The target is a DUF3140 domain-containing protein from Actinomycetes.

Target sequence: MTSERVDPDGELLWEEFHRVVNMTSEELRVWLLTDASDEEAFRPGPSLGAAELGRKVLHVLGKRKVDLTDDDLATMRATIEFVEDHAEGPAEDDRRRHALMSVGHDPLRP

Starting minibinder sequence: SEEEDRAQEELLEAFEATRGRLKAEYMRVAREGDPGDPETRRKLDDIQARYAEAVAYRQRKGAELLERKRRREQ

Predicted structure:
């Protein structure tokens, strides 16, 4: 049984990741291919880096649980942390919402 | 299909690489250049134009790849 499953820490991480990522892989793919995060490229200051993480999220979403690697687990941890770090902010802050959508989380969904 | 998904991922990866190079060049020119020098402004404008071209390319190719996938799934 355990040889065919992610260990308990990975199982909890997998469950939380899929709770946080509330966009389907197709929705995220469309977002990243057509409209994601172009607004940050040439503004002074640090980039949020959301689209780069989002491509990794898209890769993880295409895998079965049994195929996840340590790099995929790191992606899942980073995604949860990114969403937690940006969970609060003004409702009119499109930059925050677009960054969250670029990792697969639309904060306007129930 | 797997081949279409791989093509979409490759497009995103290539765009991320291009964006990273252009942003790094932009920040370097902005930091090191004299803000009153027209040559500095010309370089920054050129980098922004190259970025706009890269974005347009990603958007055009992304739409083509998404449409191919939709047609195959119908």

Every structure and binding effect described here is a computational prediction, not a measurement.

The first candidate combines p.Lys23Met and p.Gln48Met. Binder Lys23 only grazes the target around Phe42 and Ser47, while binder Gln48 rests against Phe42. The pair is expected to weaken binding. No reliable bound arrangement emerges, leaving the cause unclear, and the starting design remains the incumbent, the best design so far.

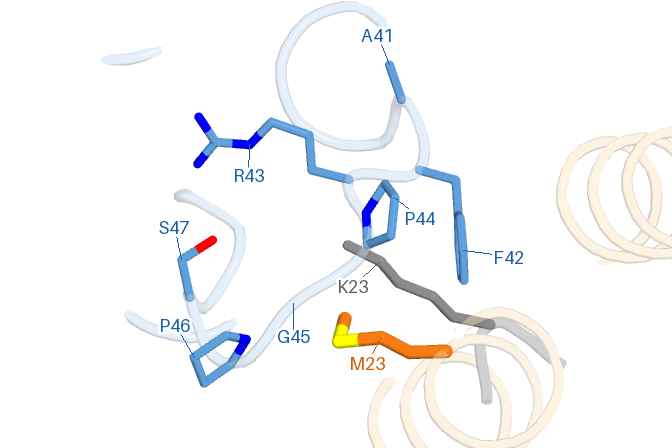
The binder's p.Lys23Met site, with the old side chain in gray, the new in orange, and target residues Ala41 through Ser47 in blue. Dashes in these pictures mark polar contacts in a single prediction; some don't hold up in repeat predictions, and the text doesn't count them.

Next come p.Glu16Gln and p.Arg58Leu. Binder Glu16 forms a salt bridge with target Arg55, while binder Arg58 pairs with target Asp38 and hydrogen-bonds to the Thr34 backbone. Predicted affinity decreases relative to the incumbent. The new contacts are uncertain, but removing the charges behind both salt bridges is a plausible cause.

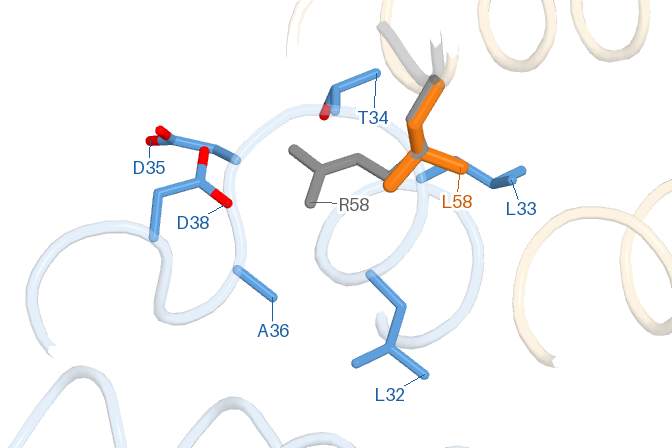
Substitution p.Arg58Leu, overlaid on the incumbent's pose, with target Leu32 through Ala36 and Asp38.

In p.Gln8Met with p.Glu16Trp, the outgoing glutamine lies against target Arg29 and Leu33, and the glutamate against target Glu52 and Arg55. This variant is predicted to be a weaker binder than the incumbent. It cannot be placed dependably on the target, and neither substitution can be blamed alone.

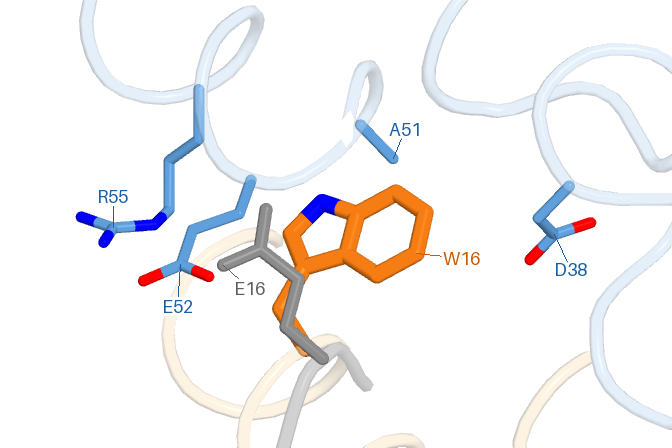
Substitution p.Glu16Trp beside target Asp38, Ala51, Glu52 and Arg55.

Another candidate pairs p.Glu16Trp with p.Gln59Lys, replacing the same glutamate and a glutamine that hydrogen-bonds to the backbone of target Thr34. In this model, the pair appears to leave the binder better at binding the target, and it becomes the incumbent. Binder Trp16 lies across target Ala51, Glu52 and Arg55, whereas Lys59 makes only glancing contact. Binder Glu13 gains a salt bridge to Arg55, which binder Leu12 stops touching. The broad indole ring may supply packing while Glu13 takes over the charge pairing. Since the previous candidate also carries Trp16, the difference presumably lies in keeping Gln8, adding Lys59, or both.

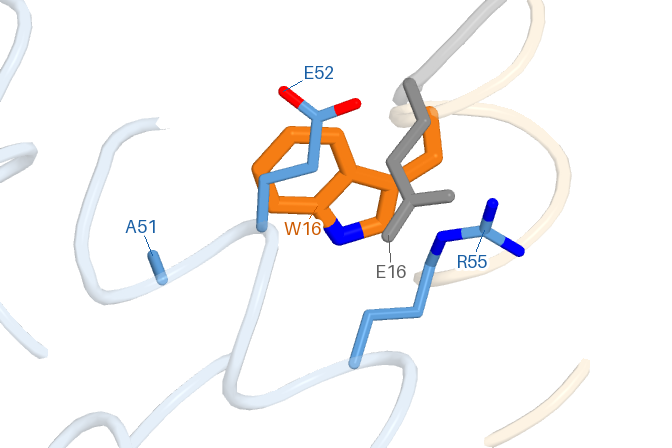
Substitution p.Glu16Trp with target Ala51, Glu52 and Arg55.

Substitutions p.Asp5Trp and p.Lys59Phe replace an aspartate salt-bridged to target Arg29, though close to the like-charged Glu26, and a lysine that skims target Leu33, Asp35 and Ala36. The predicted effect is that binding gets much weaker. No trustworthy complex results; large aromatic rings may be poorly suited to these partly charged surroundings.

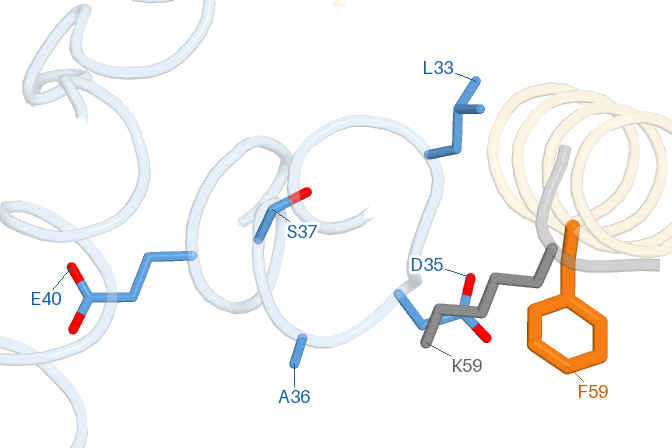
Substitution p.Lys59Phe near target Leu33, Asp35 and Ala36.

The next pair is p.Asp5Leu and p.Arg19Pro. Binder Asp5 pairs with target Arg29, and binder Arg19 bridges to target Glu39 and Glu52 while touching Phe42. These substitutions are expected to weaken binding greatly. The bound geometry is unresolved, but neither new residue can form a salt bridge, and proline, lacking a backbone amide hydrogen, probably disturbs the binder's first helix.

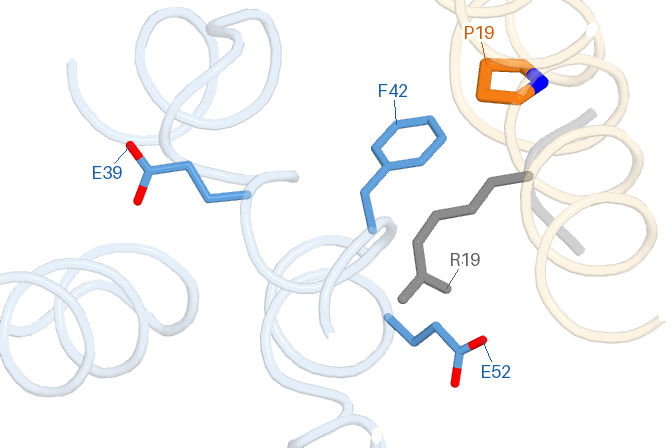
Substitution p.Arg19Pro with target Glu39, Phe42 and Glu52.

With p.Lys23Phe and p.Leu66Phe, both binder helices change. In the incumbent, Lys23 touches target Phe42 and hydrogen-bonds to the Ser47 backbone, while Leu66 sits against target Val30 and Leu33. Computed affinity falls far below the incumbent's. Without a dependable structure, the lost hydrogen-bond donor and crowding by the rings remain only possibilities.

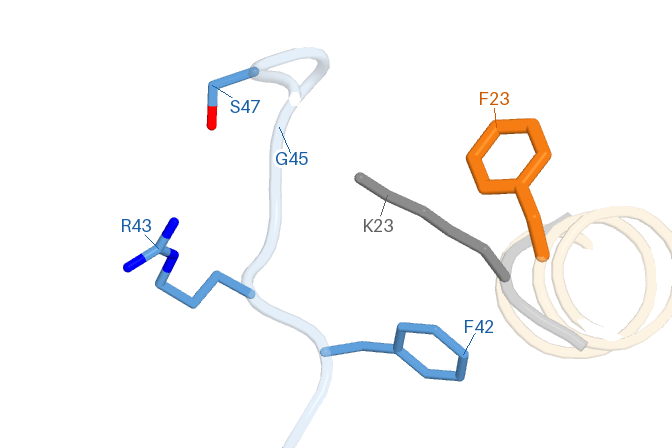
Substitution p.Lys23Phe, overlaid on the incumbent's pose, with target Phe42, Arg43, Gly45 and Ser47.

On its own, p.Lys23Leu replaces that same lysine beside target Phe42 and Ser47. The variant is modelled as a weaker binder than the incumbent. Leucine keeps the Phe42 contact but loses the hydrogen bond. This suggests that lysine's charged tip is useful, in keeping with the paired methionine and phenylalanine substitutions at this position.

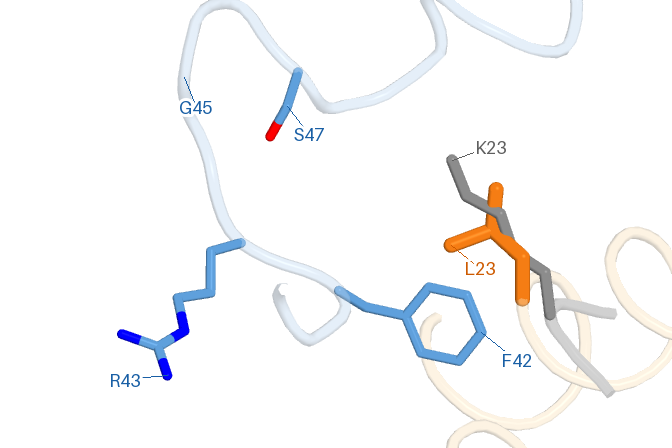
Substitution p.Lys23Leu beside target Phe42, Arg43, Gly45 and Ser47.

Substitutions p.Leu11Phe and p.Leu12Tyr alter neighboring binder leucines that both touch target Leu33, the second also reaching Arg29 and Leu32. In this model, they appear to leave the binder far worse at binding the target. No clear placement is found. Aliphatic side chains may fit this target helix in a way that larger, flatter rings cannot.

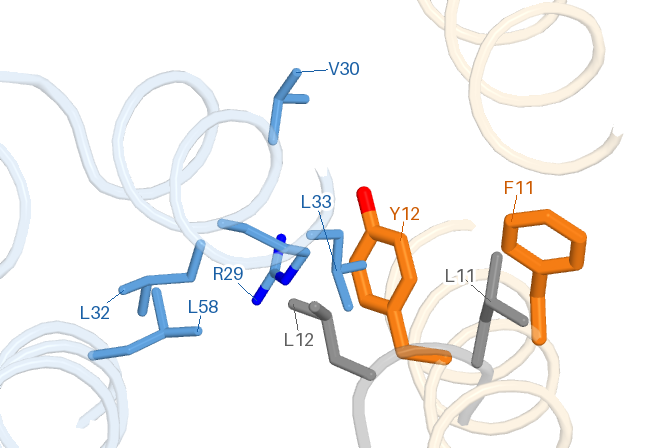
Substitutions p.Leu12Tyr and p.Leu11Phe with target Arg29, Val30, Leu32, Leu33 and Leu58.

Candidate p.Gln48Leu replaces a glutamine that touches target Ala41 and hydrogen-bonds to the Phe42 backbone. The predicted effect is that binding gets weaker. Leucine's contacts cannot be assigned, but like the methionine tried here earlier, it lacks the side-chain amide that may suit this loop's exposed backbone.

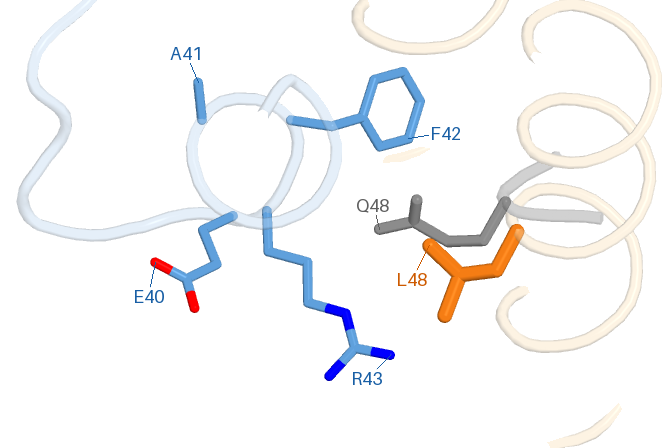
Substitution p.Gln48Leu alongside target Glu40 through Arg43.

In p.Trp16Lys with p.Tyr51Glu, charges replace the binder rings that cover target Ala51, Glu52 and Arg55 at one site and Phe42 at the other. The combination is expected to weaken binding sharply. The complex is poorly defined; lost aromatic packing could be responsible, as could a new negative charge near an acidic target loop.

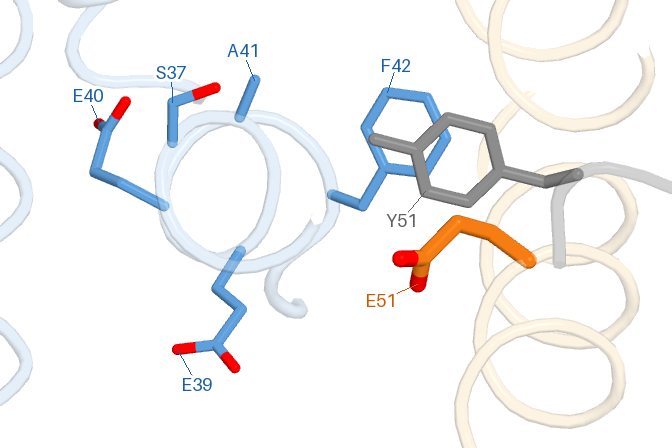
Substitution p.Tyr51Glu near target Ser37 and Glu39 through Phe42.

Substitution p.Ala63Arg lengthens a residue in the binder's second helix that has no consistent target contact. Predicted affinity increases, making this variant the incumbent. Arg63 reaches target Thr34, so its length probably extends the interface. Elsewhere, binder Glu13 gains a hydrogen bond to target His59, and binder Tyr51 and Arg58 settle against target Ala41 and Leu33, respectively. Binder Arg19 and Gln48 give up some loop packing.

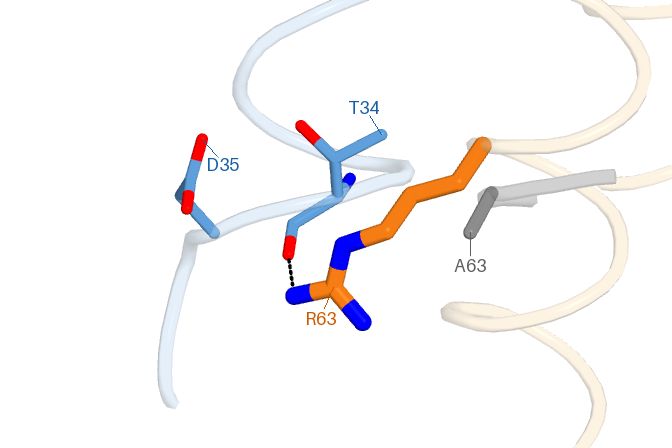
Substitution p.Ala63Arg with target Thr34 and Asp35.

The following candidate carries p.Gln8Leu and p.Leu12Ile. Binder Gln8 now hydrogen-bonds to target Arg29, and binder Leu12 nestles against target Leu32 and Leu33. The variant is predicted to be a much weaker binder than the incumbent. Its position on the target is uncertain. Losing the hydrogen bond may matter, as may isoleucine's branching close to the helix backbone.

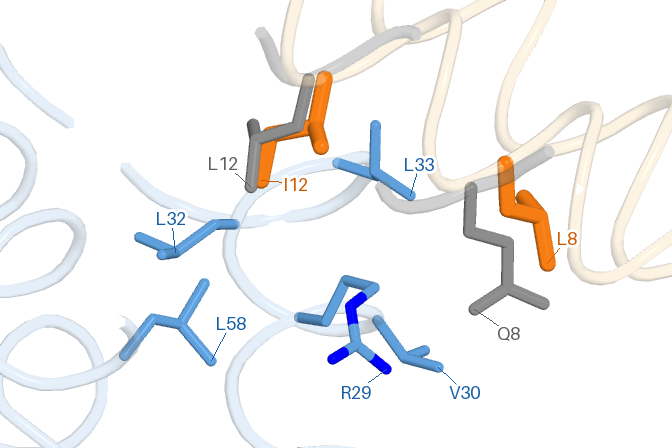
Substitutions p.Leu12Ile and p.Gln8Leu with target Arg29, Val30, Leu32, Leu33 and Leu58.

Both p.Tyr51His and p.Leu66Val shrink a side chain. Binder Tyr51 hydrogen-bonds to target Asp38 and touches Ala41 and Phe42, while binder Leu66 meets target Val30. In this model, the pair appears to improve binding, and both pass into the incumbent. His51 keeps the hydrogen bond and the Phe42 contact and also lies against Asp38. Val66 still meets Val30, while binder Met27 loses contact with Phe42. The compact polar ring may fit the loop better, although its effect cannot be separated from valine's.

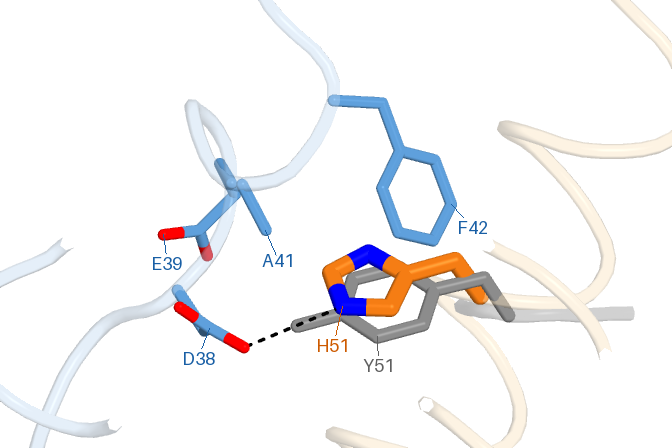
Substitution p.Tyr51His beside target Asp38, Glu39, Ala41 and Phe42.

Now p.Arg58Leu is tested alone. The incumbent's arginine hydrogen-bonds to the backbone of target Leu32, Leu33 and Ala36 and leans on Leu33. The expected effect is that binding gets far weaker. Leucine merely brushes the target, and binder Arg19 loses contact with target Ala41. The missing backbone hydrogen bonds are a probable cause.

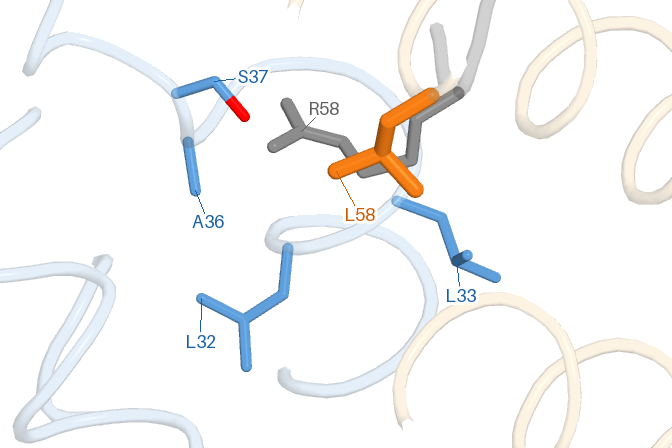
Substitution p.Arg58Leu with target Leu32, Leu33, Ala36 and Ser37.

Candidate p.Arg58Ile replaces the same backbone-binding arginine. It is expected to weaken binding severely. Isoleucine preserves the packing against target Leu33, but the hydrogen bonds disappear, as does binder Arg19's contact with target Ala41. Together, the substitutions at position 58 suggest that hydrophobic contact cannot stand in for arginine's hydrogen-bond donors.

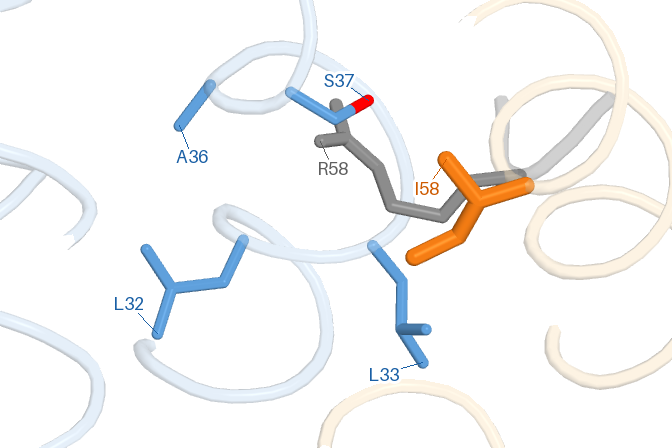
Substitution p.Arg58Ile with target Leu32, Leu33, Ala36 and Ser37.

Substitution p.Leu22Pro changes a binder leucine resting on target Phe42. Computed affinity drops steeply relative to the incumbent. No credible bound structure emerges; proline probably distorts the first helix as well as removing leucine's hydrophobic contact.

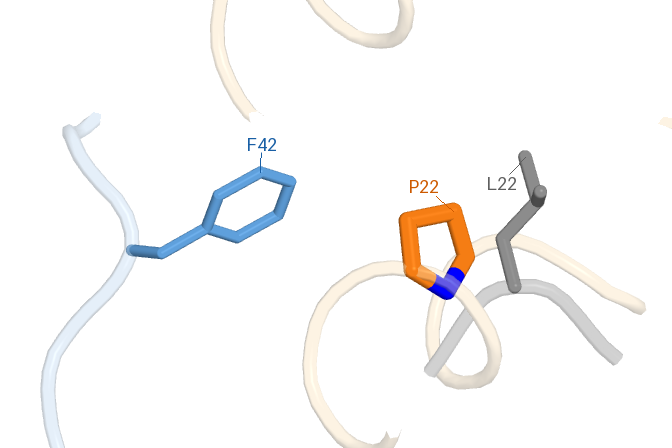
Substitution p.Leu22Pro next to target Phe42.

Substitutions p.Arg21Glu and p.Met27His change first-helix binder residues with no persistent target contact in the incumbent. This variant is predicted to be a stronger binder and becomes the incumbent. Glu21 still makes no lasting contact, His27 just grazes target Phe42, and binder Lys23 no longer lies against that ring. These contacts do not explain the gain.

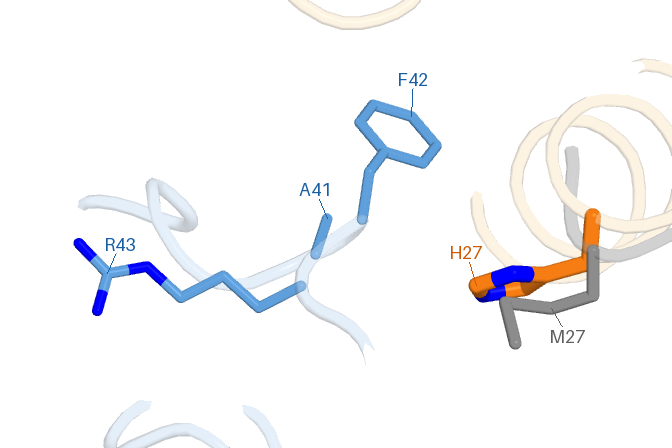
Substitution p.Met27His near target Ala41, Phe42 and Arg43.

This incumbent is the best design overall, with predicted binding far better than the start's. It carries p.Glu16Trp, p.Arg21Glu, p.Met27His, p.Tyr51His, p.Gln59Lys, p.Ala63Arg and p.Leu66Val.

Final sequence: SEEEDRAQEELLEAFWATRGELKAEYHRVAREGDPGDPETRRKLDDIQARHAEAVAYRKRKGRELVERKRRREQ

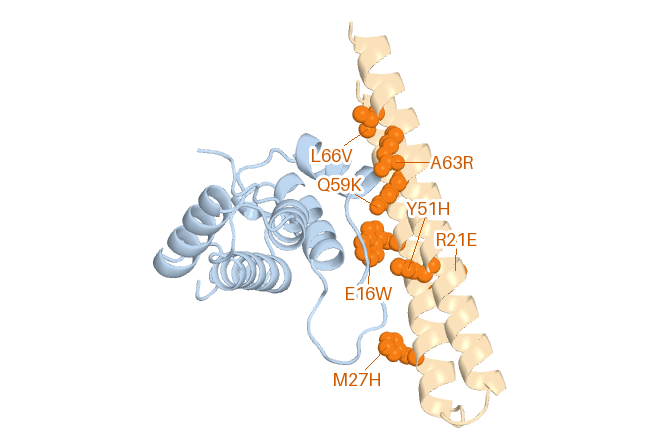
The final complex, with the target in pale blue, the binder in pale orange, and side chains that differ from the start as orange spheres.

The predictions favor a binder that covers two hydrophobic patches and surrounds them with polar contacts. At target Val30, Leu32 and Leu33, they favor aliphatic side chains: binder Leu11, Leu12 and Val66. Around target Phe42, the best design places Tyr26, Ile47, Gln48 and His51, whose polar ring also hydrogen-bonds to target Asp38. Binder Trp16 adds a broad surface over target Ala51, Glu52 and Arg55, though its contribution is never isolated.

The clearest evidence, from single substitutions, favors binder Arg58 for bonding to the target backbone, Arg63 for reaching target Thr34, and polar Lys23 and Gln48 over leucine. Paired substitutions give weaker support for keeping binder Asp5 and Gln8 opposite target Arg29, and binder Arg19 opposite the target's acidic residues. The predictions disfavor proline in the first helix, aromatic replacements for the leucines around target Leu33, and hydrophobic side chains in place of hydrogen bonds to the target backbone.